# Mutating a nanobody against ClpS

ClpS, here from *Shewanella* sp., is an adapter protein that delivers substrates to the ATP-dependent Clp protease. The site examined was a largely helical surface, where hydrophobic side chains lay among charged and amide groups.

Target sequence: MGKTGNIEHVEERVESELMPPSMYKVILNNDDYTPMDFVIEVLQIFFRKNEQEATDIMLTIHHQGKGICGIFPYGIAETKVIQVNQFARQNQHPLLCSLEKA

Starting nanobody: EVQLVESGGGVVQPGGSLRLSCAASGFDSSDYIMSWVRQAPGKGPEWVSWITKNGRYTFYADSVKGRFTISRDNSKNTLYLQMNSLRPEDTALYYCATDVGGDYEFDSSSQGTLVTVSS

Structure prediction before any mutation:
Amino acid sequence: MGKTGNIEHVEERVESELMPPSMYKVILNNDDYTPMDFVIEVLQIFFRKNEQEATDIMLTIHHQGKGICGIFPYGIAETKVIQVNQFARQNQHPLLCSLEKA
Amino acid sequence: EVQLVESGGGVVQPGGSLRLSCAASGFDSSDYIMSWVRQAPGKGPEWVSWITKNGRYTFYADSVKGRFTISRDNSKNTLYLQMNSLRPEDTALYYCATDVGGDYEFDSSSQGTLVTVSS
Repeated sequence: MGKTGNIEHVEERVESELMPPSMYKVILNNDDYTPMDFVIEVLQIFFRKNEQEATDIMLTIHHQGKGICGIFPYGIAETKVIQVNQFARQNQHPLLCSLEKA
Repeated sequence: EVQLVESGGGVVQPGGSLRLSCAASGFDSSDYIMSWVRQAPGKGPEWVSWITKNGRYTFYADSVKGRFTISRDNSKNTLYLQMNSLRPEDTALYYCATDVGGDYEFDSSSQGTLVTVSS
């Protein structure tokens, strides 16, 4: 449907029902300067990981160069990337959050 | 009962400083990200700053970065906002909030503390 603002189609419930096909991986990339505890904080704050999950992903990032933090629809994934990068920069860390199509 | 009580507001001249406090009771605030939010006359709420559970990492809105410092003392269950180099546009009702459920929320029972910056 190329028409957005059609009154008859004013709303589509935008909850867990918006799944395919536009899912994106949100990725944290390793660097030599960002503290491990900061990465754990990011995973807990922005990706709702518990301490063990966050630690496991942090270790994956450290050892493999990157790690998947979650998979989301594009709009949510893009928002997470922006928020994480802003948080990192204000705390003087070069941590890079990126997205790629799942 | 869960409460957040703000204090430290007042009238101050431009360039002045104030230190706000938010005392939490009825829960352990160290389990939560804590935030300062302000609402200026005629405007919607604006997130000012937030701080991680252990206080190690912070975030500031661009409008206050470099002038305001958020901190917390988990042993006193208290959140702080040091406001320096105050400007008239900082005039607002300031209140604190917790992060619950992965989205930002604030405790509607909070009264806030008024900061007025004027000559």

Residues are numbered sequentially along each chain, without an antibody numbering scheme. The target offered hydrophobic Phe38, Ile45, Phe46 and Phe87, acidic Asp37 and Glu41, and polar Gln83, Gln86, Gln90 and Asn91. All structures and outcomes below were computed, and none reflects a measured affinity.

Each mutant was compared with its parent, the best design up to that point. Mutated residues always belong to the nanobody, and the partners they touch belong to ClpS.

## 1. I33V/Y57L

Ile33 rested against target Ile45, while Tyr57 hydrogen-bonded to Asp37 and lay against Phe38, Glu41, Phe87 and Asn91. The mutant was a far poorer predicted binder and was dropped. It could not be placed reliably on ClpS. Losing tyrosine's ring and hydroxyl was a plausible cause, although the two mutations were not separated.

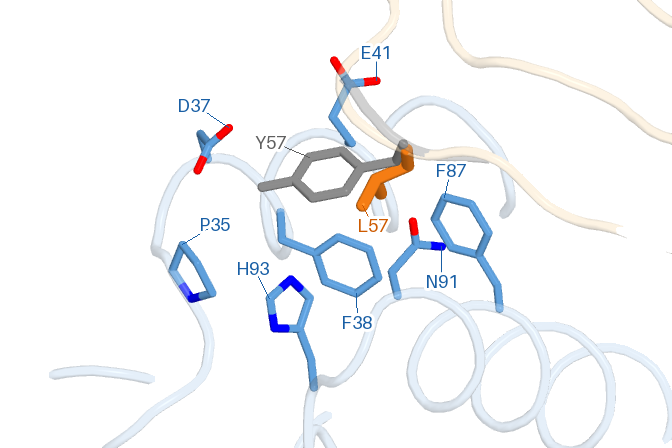
Y57L on the parent's pose near Asp37, Phe38 and Phe87, with the old side chain gray, the new one orange and target residues blue. Here and below, any dashes link polar atoms that lie close in one sampled model; the description keeps to bonds found in a majority of the models.

## 2. D28S/G101D

Asp28 had no stable partner, and the backbone of Gly101 hydrogen-bonded to target Arg48. Predicted binding was essentially unchanged, so the parent stayed. The nanobody shifted, and neither new residue held a contact, suggesting that the Arg48 bond was dispensable.

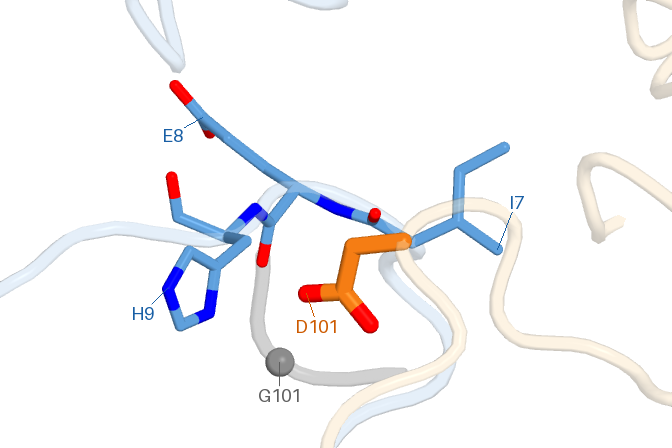
G101D with target Ile7, Glu8 and His9, the parent overlaid on the mutant's pose.

## 3. T52L/T58V

Thr52 touched target Glu41, and Thr58 made a backbone hydrogen bond to Asn91. Predicted binding was greatly reduced, and the pair was discarded. No dependable pose emerged. Both mutations removed a hydroxyl, and leucine may have been too bulky or nonpolar beside Glu41.

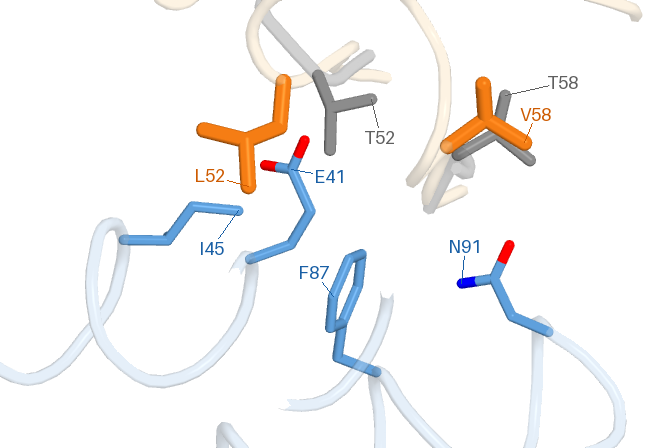
T52L/T58V on the parent's pose, near target Glu41 and Asn91.

## 4. N54L/Y57L/F59Q

Asn54 grazed target Glu41, Tyr57 spanned Asp37 and the nearby phenylalanines, and Phe59 lay against Gln86, Phe87 and Gln90. These mutations were expected to hurt severely and were not kept. The binding geometry became uncertain, probably because two rings covering Phe87 disappeared together.

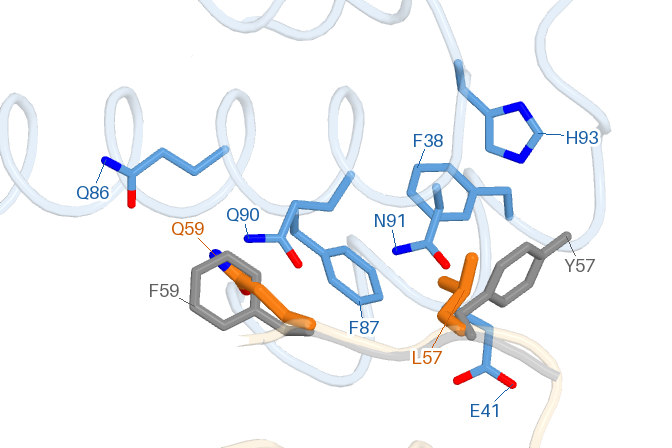
Y57L/F59Q on the parent's pose, near target Phe38, Phe87 and Gln90.

## 5. R56N/T58I/G101A

Arg56 formed a salt bridge with target Asp37, while the backbones of Thr58 and Gly101 bonded to Asn91 and Arg48, respectively. The result was a much poorer predicted binder, and the parent stood. Neutral asparagine could not preserve the charge pair, but without a trustworthy pose this explanation remained tentative.

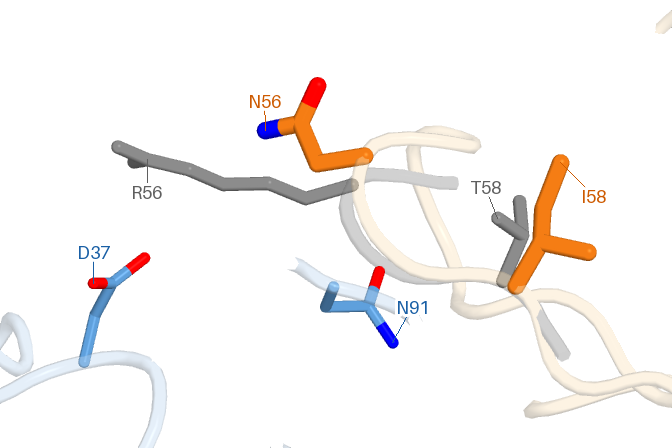
R56N/T58I beside target Asp37 and Asn91.

## 6. W50N/N54G/F59S

Trp50 covered target Ile45, Phe46 and Phe87, Asn54 brushed Glu41, and Phe59 met Gln86, Phe87 and Gln90. Predicted binding was sharply reduced, and the mutant was set aside. It found no clear placement. Small polar side chains were presumably poor substitutes for rings over a hydrophobic patch.

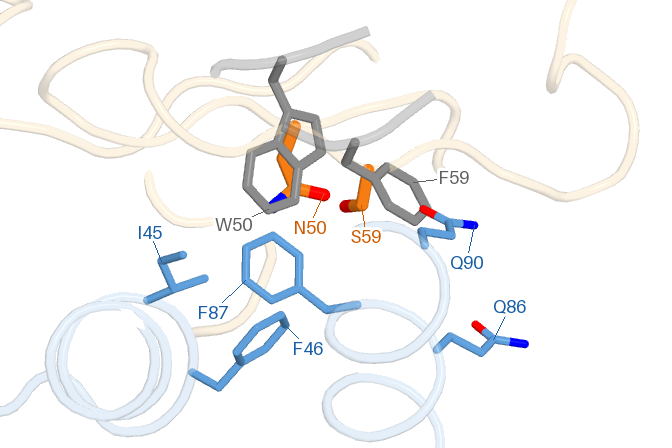
W50N/F59S facing target Ile45, Phe46 and Phe87.

## 7. T58I/G101L

Thr58 and Gly101 reached target Asn91 and Arg48 through their backbones. This pair was expected to hurt greatly and was rejected. The pose was unresolved. Backbone bonds can survive a change of side chain, so the earlier contacts did not explain the loss.

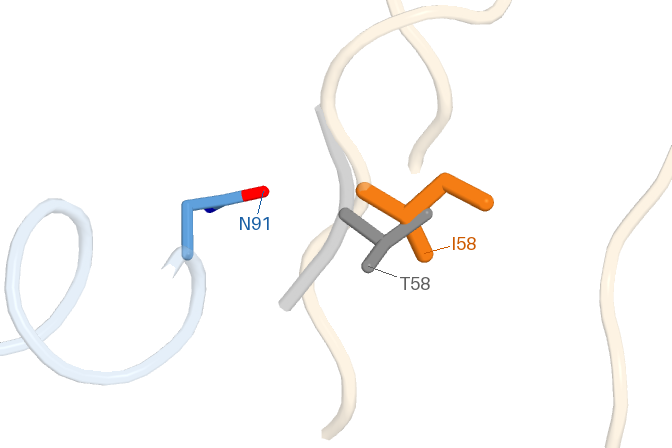
T58I beside target Asn91.

## 8. W50F/R56K

Trp50 sat on target Ile45, Phe46 and Phe87, and Arg56 paired with Asp37. The mutant was a far better predicted binder and became the parent. Phe50 and Lys56 kept the same partners while the pose shifted. The smaller ring may have let the nanobody settle more snugly, although neither mutation was tested alone.

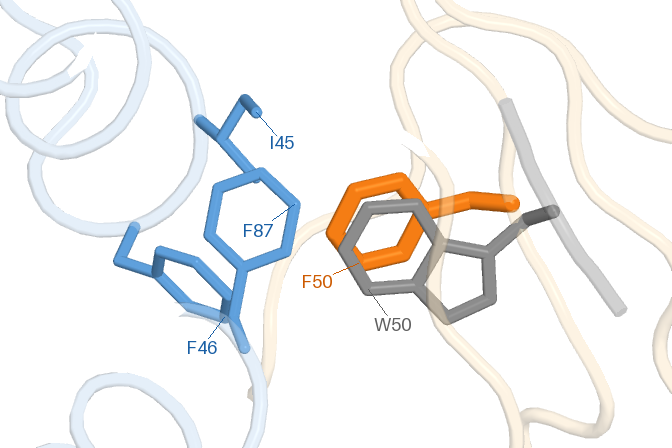
W50F against target Ile45, Phe46 and Phe87.

## 9. F59L/V100Q

Phe59 contacted target Gln86, Phe87 and Gln90, whereas Val100 had no regular partner. With predicted binding about the same, the parent was retained. Leu59 kept those contacts, Gln100 stayed free, and nanobody Asp62 gained a hydrogen bond to Gln86. Position 59 apparently did not require a ring.

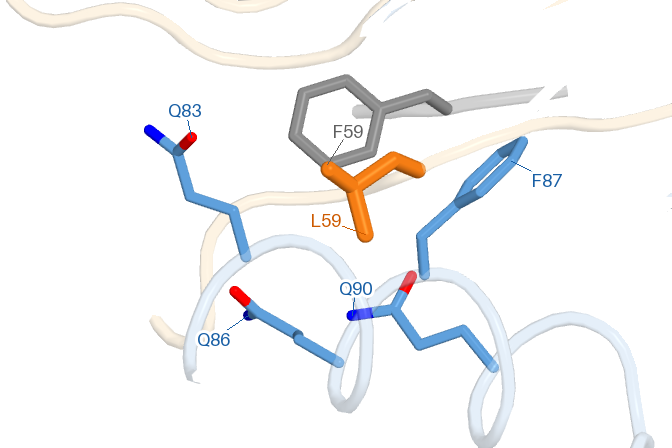
F59L near target Gln86, Phe87 and Gln90.

## 10. K56R/G102A

Lys56 was salt-bridged to target Asp37, and Gly102 only skimmed Gln83. Predicted binding was effectively unchanged, and neither mutation was adopted. Arg56 kept the bridge, while Ala102 made a backbone-to-backbone hydrogen bond with Ile45. Either positive residue seemed adequate at 56, hinting that W50F mattered more in mutant 8.

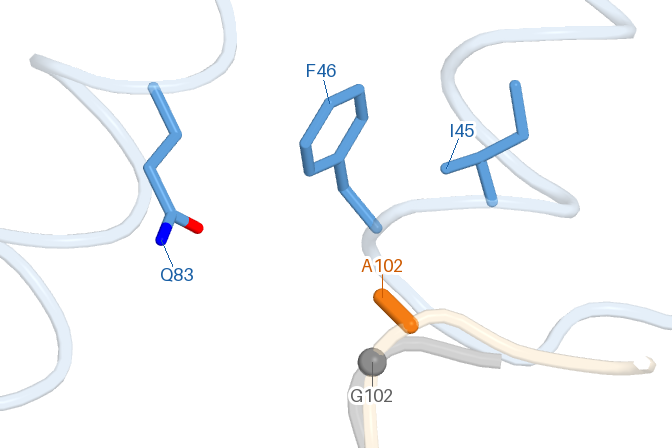
G102A near target Ile45, Phe46 and Gln83.

## 11. T58Y/V100A/D107K

Of the replaced residues, only Thr58 consistently engaged the target, through its backbone bond to Asn91. This mutant was a poorer predicted binder and was dropped. Tyr58 preserved the bond, and Ala100 and Lys107 made no lasting contact, leaving the decline unexplained.

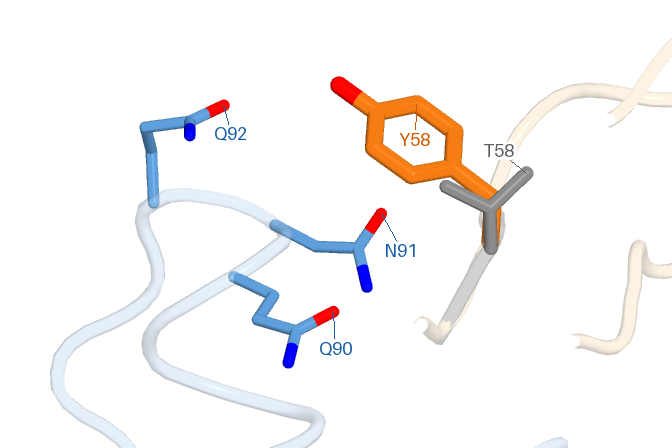
T58Y beside target Gln90, Asn91 and Gln92.

## 12. G102Y/D107N

Gly102 lightly touched target Gln83, and Asp107 had no steady partner. The mutations were expected to make little difference, so the parent remained. Tyr102 hydrogen-bonded to Gln83, and nanobody Phe59 gained contact with Phe46. Extra contacts thus did not guarantee a better prediction.

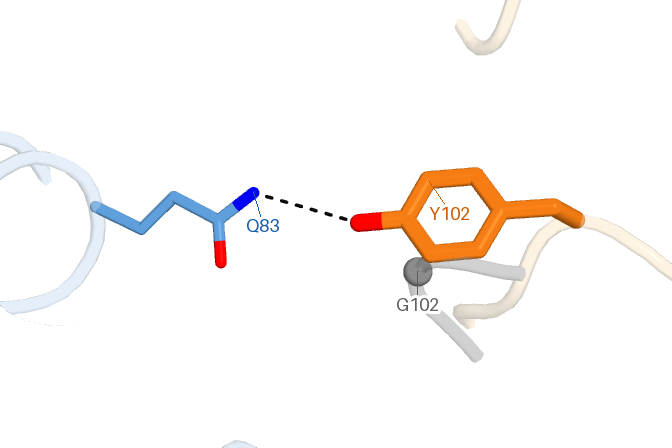
G102Y with target Gln83, the parent overlaid on the mutant's pose.

## 13. G102W/D103W

Gly102 made glancing contact with target Gln83, while Asp103 had no persistent partner. Predicted binding was improved, and both mutations were carried forward. Neither tryptophan touched ClpS consistently, so the contacts offered no explanation. An effect on the shape of the nanobody loop was one possibility.

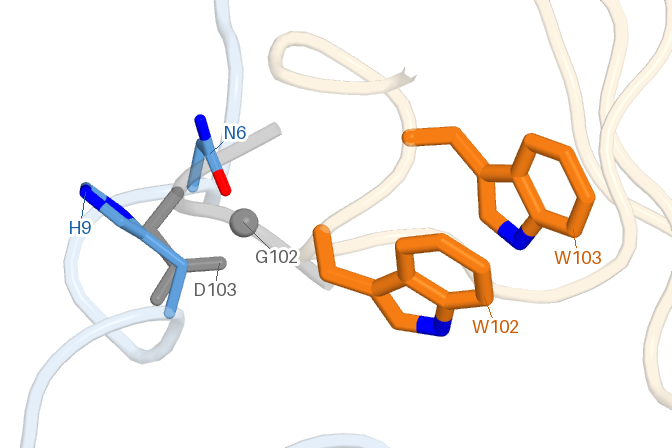
G102W/D103W with target Asn6 and His9, the parent overlaid on the mutant's pose.

## 14. I33V/F59M/W103D

Ile33 touched target Ile45, Phe59 lay against Phe46, Gln86, Phe87 and Gln90, and Trp103 had no fixed partner. The combination was expected to help and became the parent. Val33 still reached Ile45, Met59 met Gln83, Gln86 and Phe87, and the restored Asp103 stayed free. Flexible methionine may have fitted the helix better, though its contribution was not isolated.

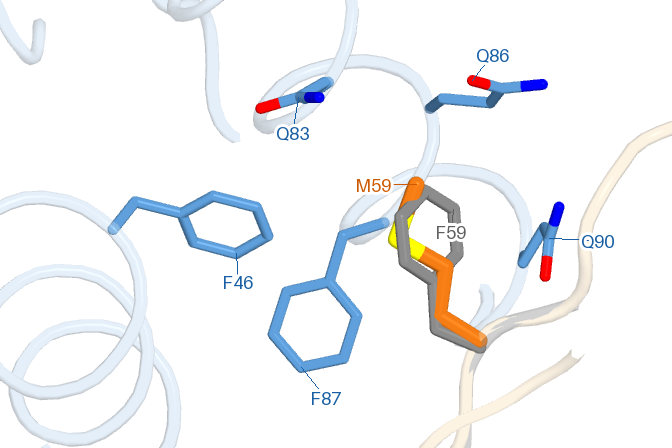
F59M among target Phe46, Gln83, Gln86, Phe87 and Gln90.

## 15. M59L/D99W

Met59 lay along target Gln83, Gln86 and Phe87, and Asp99 lacked a stable contact. Predicted binding was reduced, and the parent was kept. Leu59 exchanged Gln83 for Gln90, while Trp99 reached Ile45. Leucine had been tolerated in mutant 9, so the cost could reflect either an advantage of methionine or the added bulk at 99.

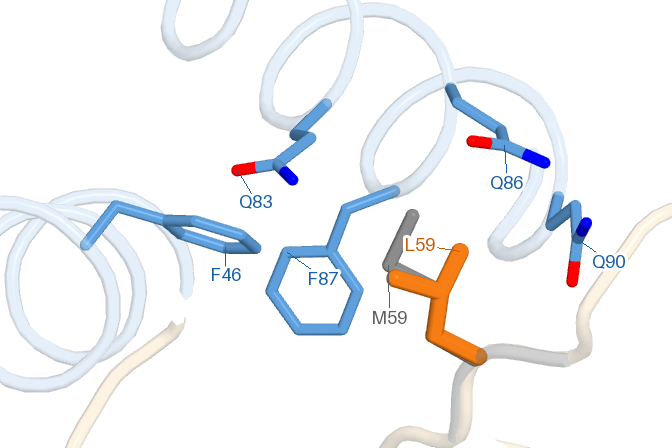
M59L near target Gln83, Gln86, Phe87 and Gln90.

## 16. F50L/Y57H/V100I

Phe50 covered target Ile45, Phe46 and Phe87, Tyr57 bonded to Asp37 amid broad packing, and Val100 grazed Arg48. A far poorer predicted binder resulted, and it was discarded. In a shifted pose, Leu50 retained only Phe46, His57 hydrogen-bonded to Glu41 and touched Phe87, and Ile100 met Thr79. The smaller residues at 50 and 57 probably covered the hydrophobic patch less fully.

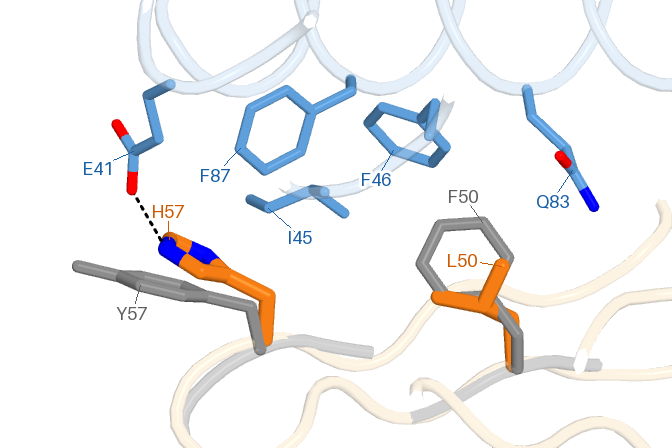
F50L/Y57H with target Glu41, Phe46 and Phe87, the parent overlaid on the mutant's pose.

## 17. V33T/Y57N

Val33 touched target Ile45, and Tyr57 engaged Asp37, Phe38, Glu41, Phe87 and Asn91. The pair was expected to hurt badly and was not adopted. No reliable complex was obtained. Both mutations put more polar groups where hydrophobic packing had been, and asparagine probably lacked tyrosine's reach.

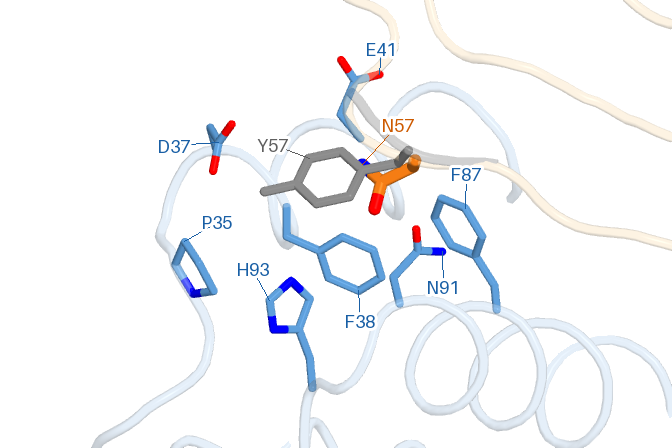
Y57N on the parent's pose, near target Asp37, Phe38 and Phe87.

## 18. D28I/K56S

Asp28 had no regular partner, whereas Lys56 paired with target Asp37. Predicted binding was greatly reduced, leaving the parent in place. Ile28 remained uninvolved, and Ser56 merely brushed Asn91. The lost salt bridge was the likeliest cause, consistent with mutants 5 and 10.

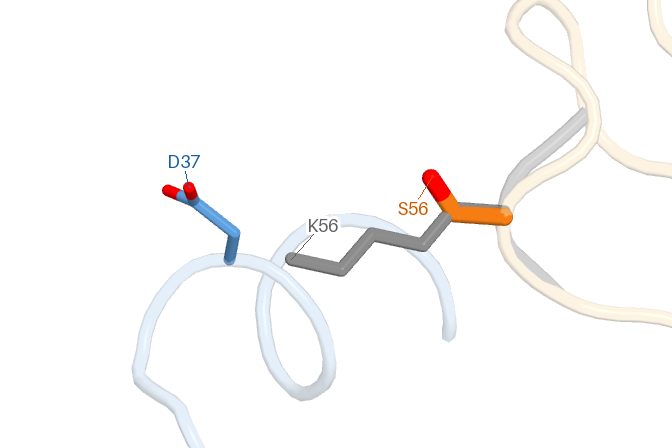
K56S beside target Asp37.

## 19. T52Q/G101A

Thr52 rested against target Glu41, while Gly101 no longer held a steady contact. The mutant was a much poorer predicted binder and was rejected. Its placement was uncertain. Glutamine, like leucine earlier, may have crowded position 52, or alanine may have restricted a loop that needed glycine's flexibility.

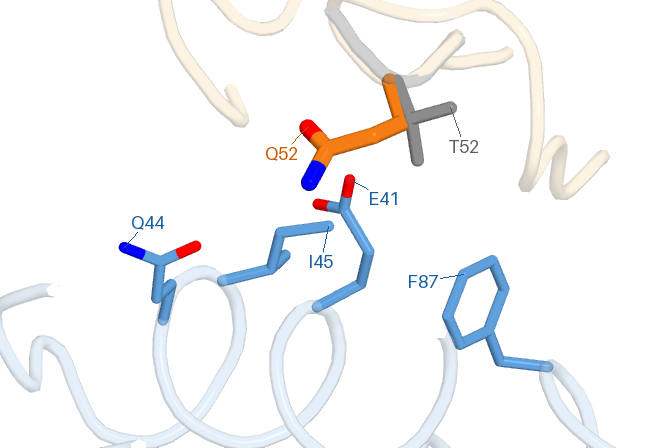
T52Q on the parent's pose, near target Glu41, Gln44 and Ile45.

## What ClpS wants from a binder

The best design was mutant 14, a far better predicted binder than the start, with a confidently modelled interface. It differed from the starting nanobody by I33V/W50F/R56K/F59M/G102W.

Final nanobody: EVQLVESGGGVVQPGGSLRLSCAASGFDSSDYVMSWVRQAPGKGPEWVSFITKNGKYTMYADSVKGRFTISRDNSKNTLYLQMNSLRPEDTALYYCATDVGWDYEFDSSSQGTLVTVSS

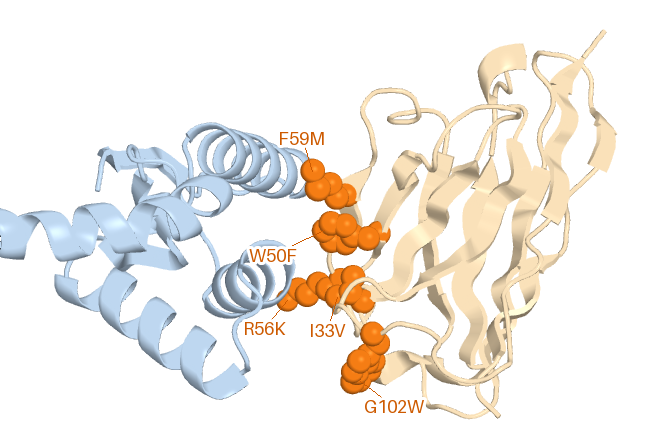
The final complex, with ClpS pale blue, the nanobody pale orange and the side chains that differ from the start as orange spheres.

The predictions favored a hydrophobic center with polar attachments around it. Nanobody Phe50 covered target Ile45, Phe46 and Phe87, while Tyr57 combined aromatic packing with a hydrogen bond to Asp37. Position 59 accepted phenylalanine, leucine or methionine against Phe87, with methionine in the best design, and position 33 accepted isoleucine or valine against Ile45.

Around this center, the predictions favored lysine or arginine at nanobody position 56, opposite target Asp37, and the compact Thr52 beside Glu41. The backbones of Thr58 and Tyr60 bonded to target Asn91 and Gln90, respectively, and nanobody Lys65 also touched Gln90.

The changes to avoid, judging from combined mutations, were replacing Tyr57, removing the charge at 56, placing polar residues at 50 or 59, and exchanging the threonines at 52 or 58. New contacts from nanobody residues 99 to 102 were, on their own, no sign of improved predicted binding.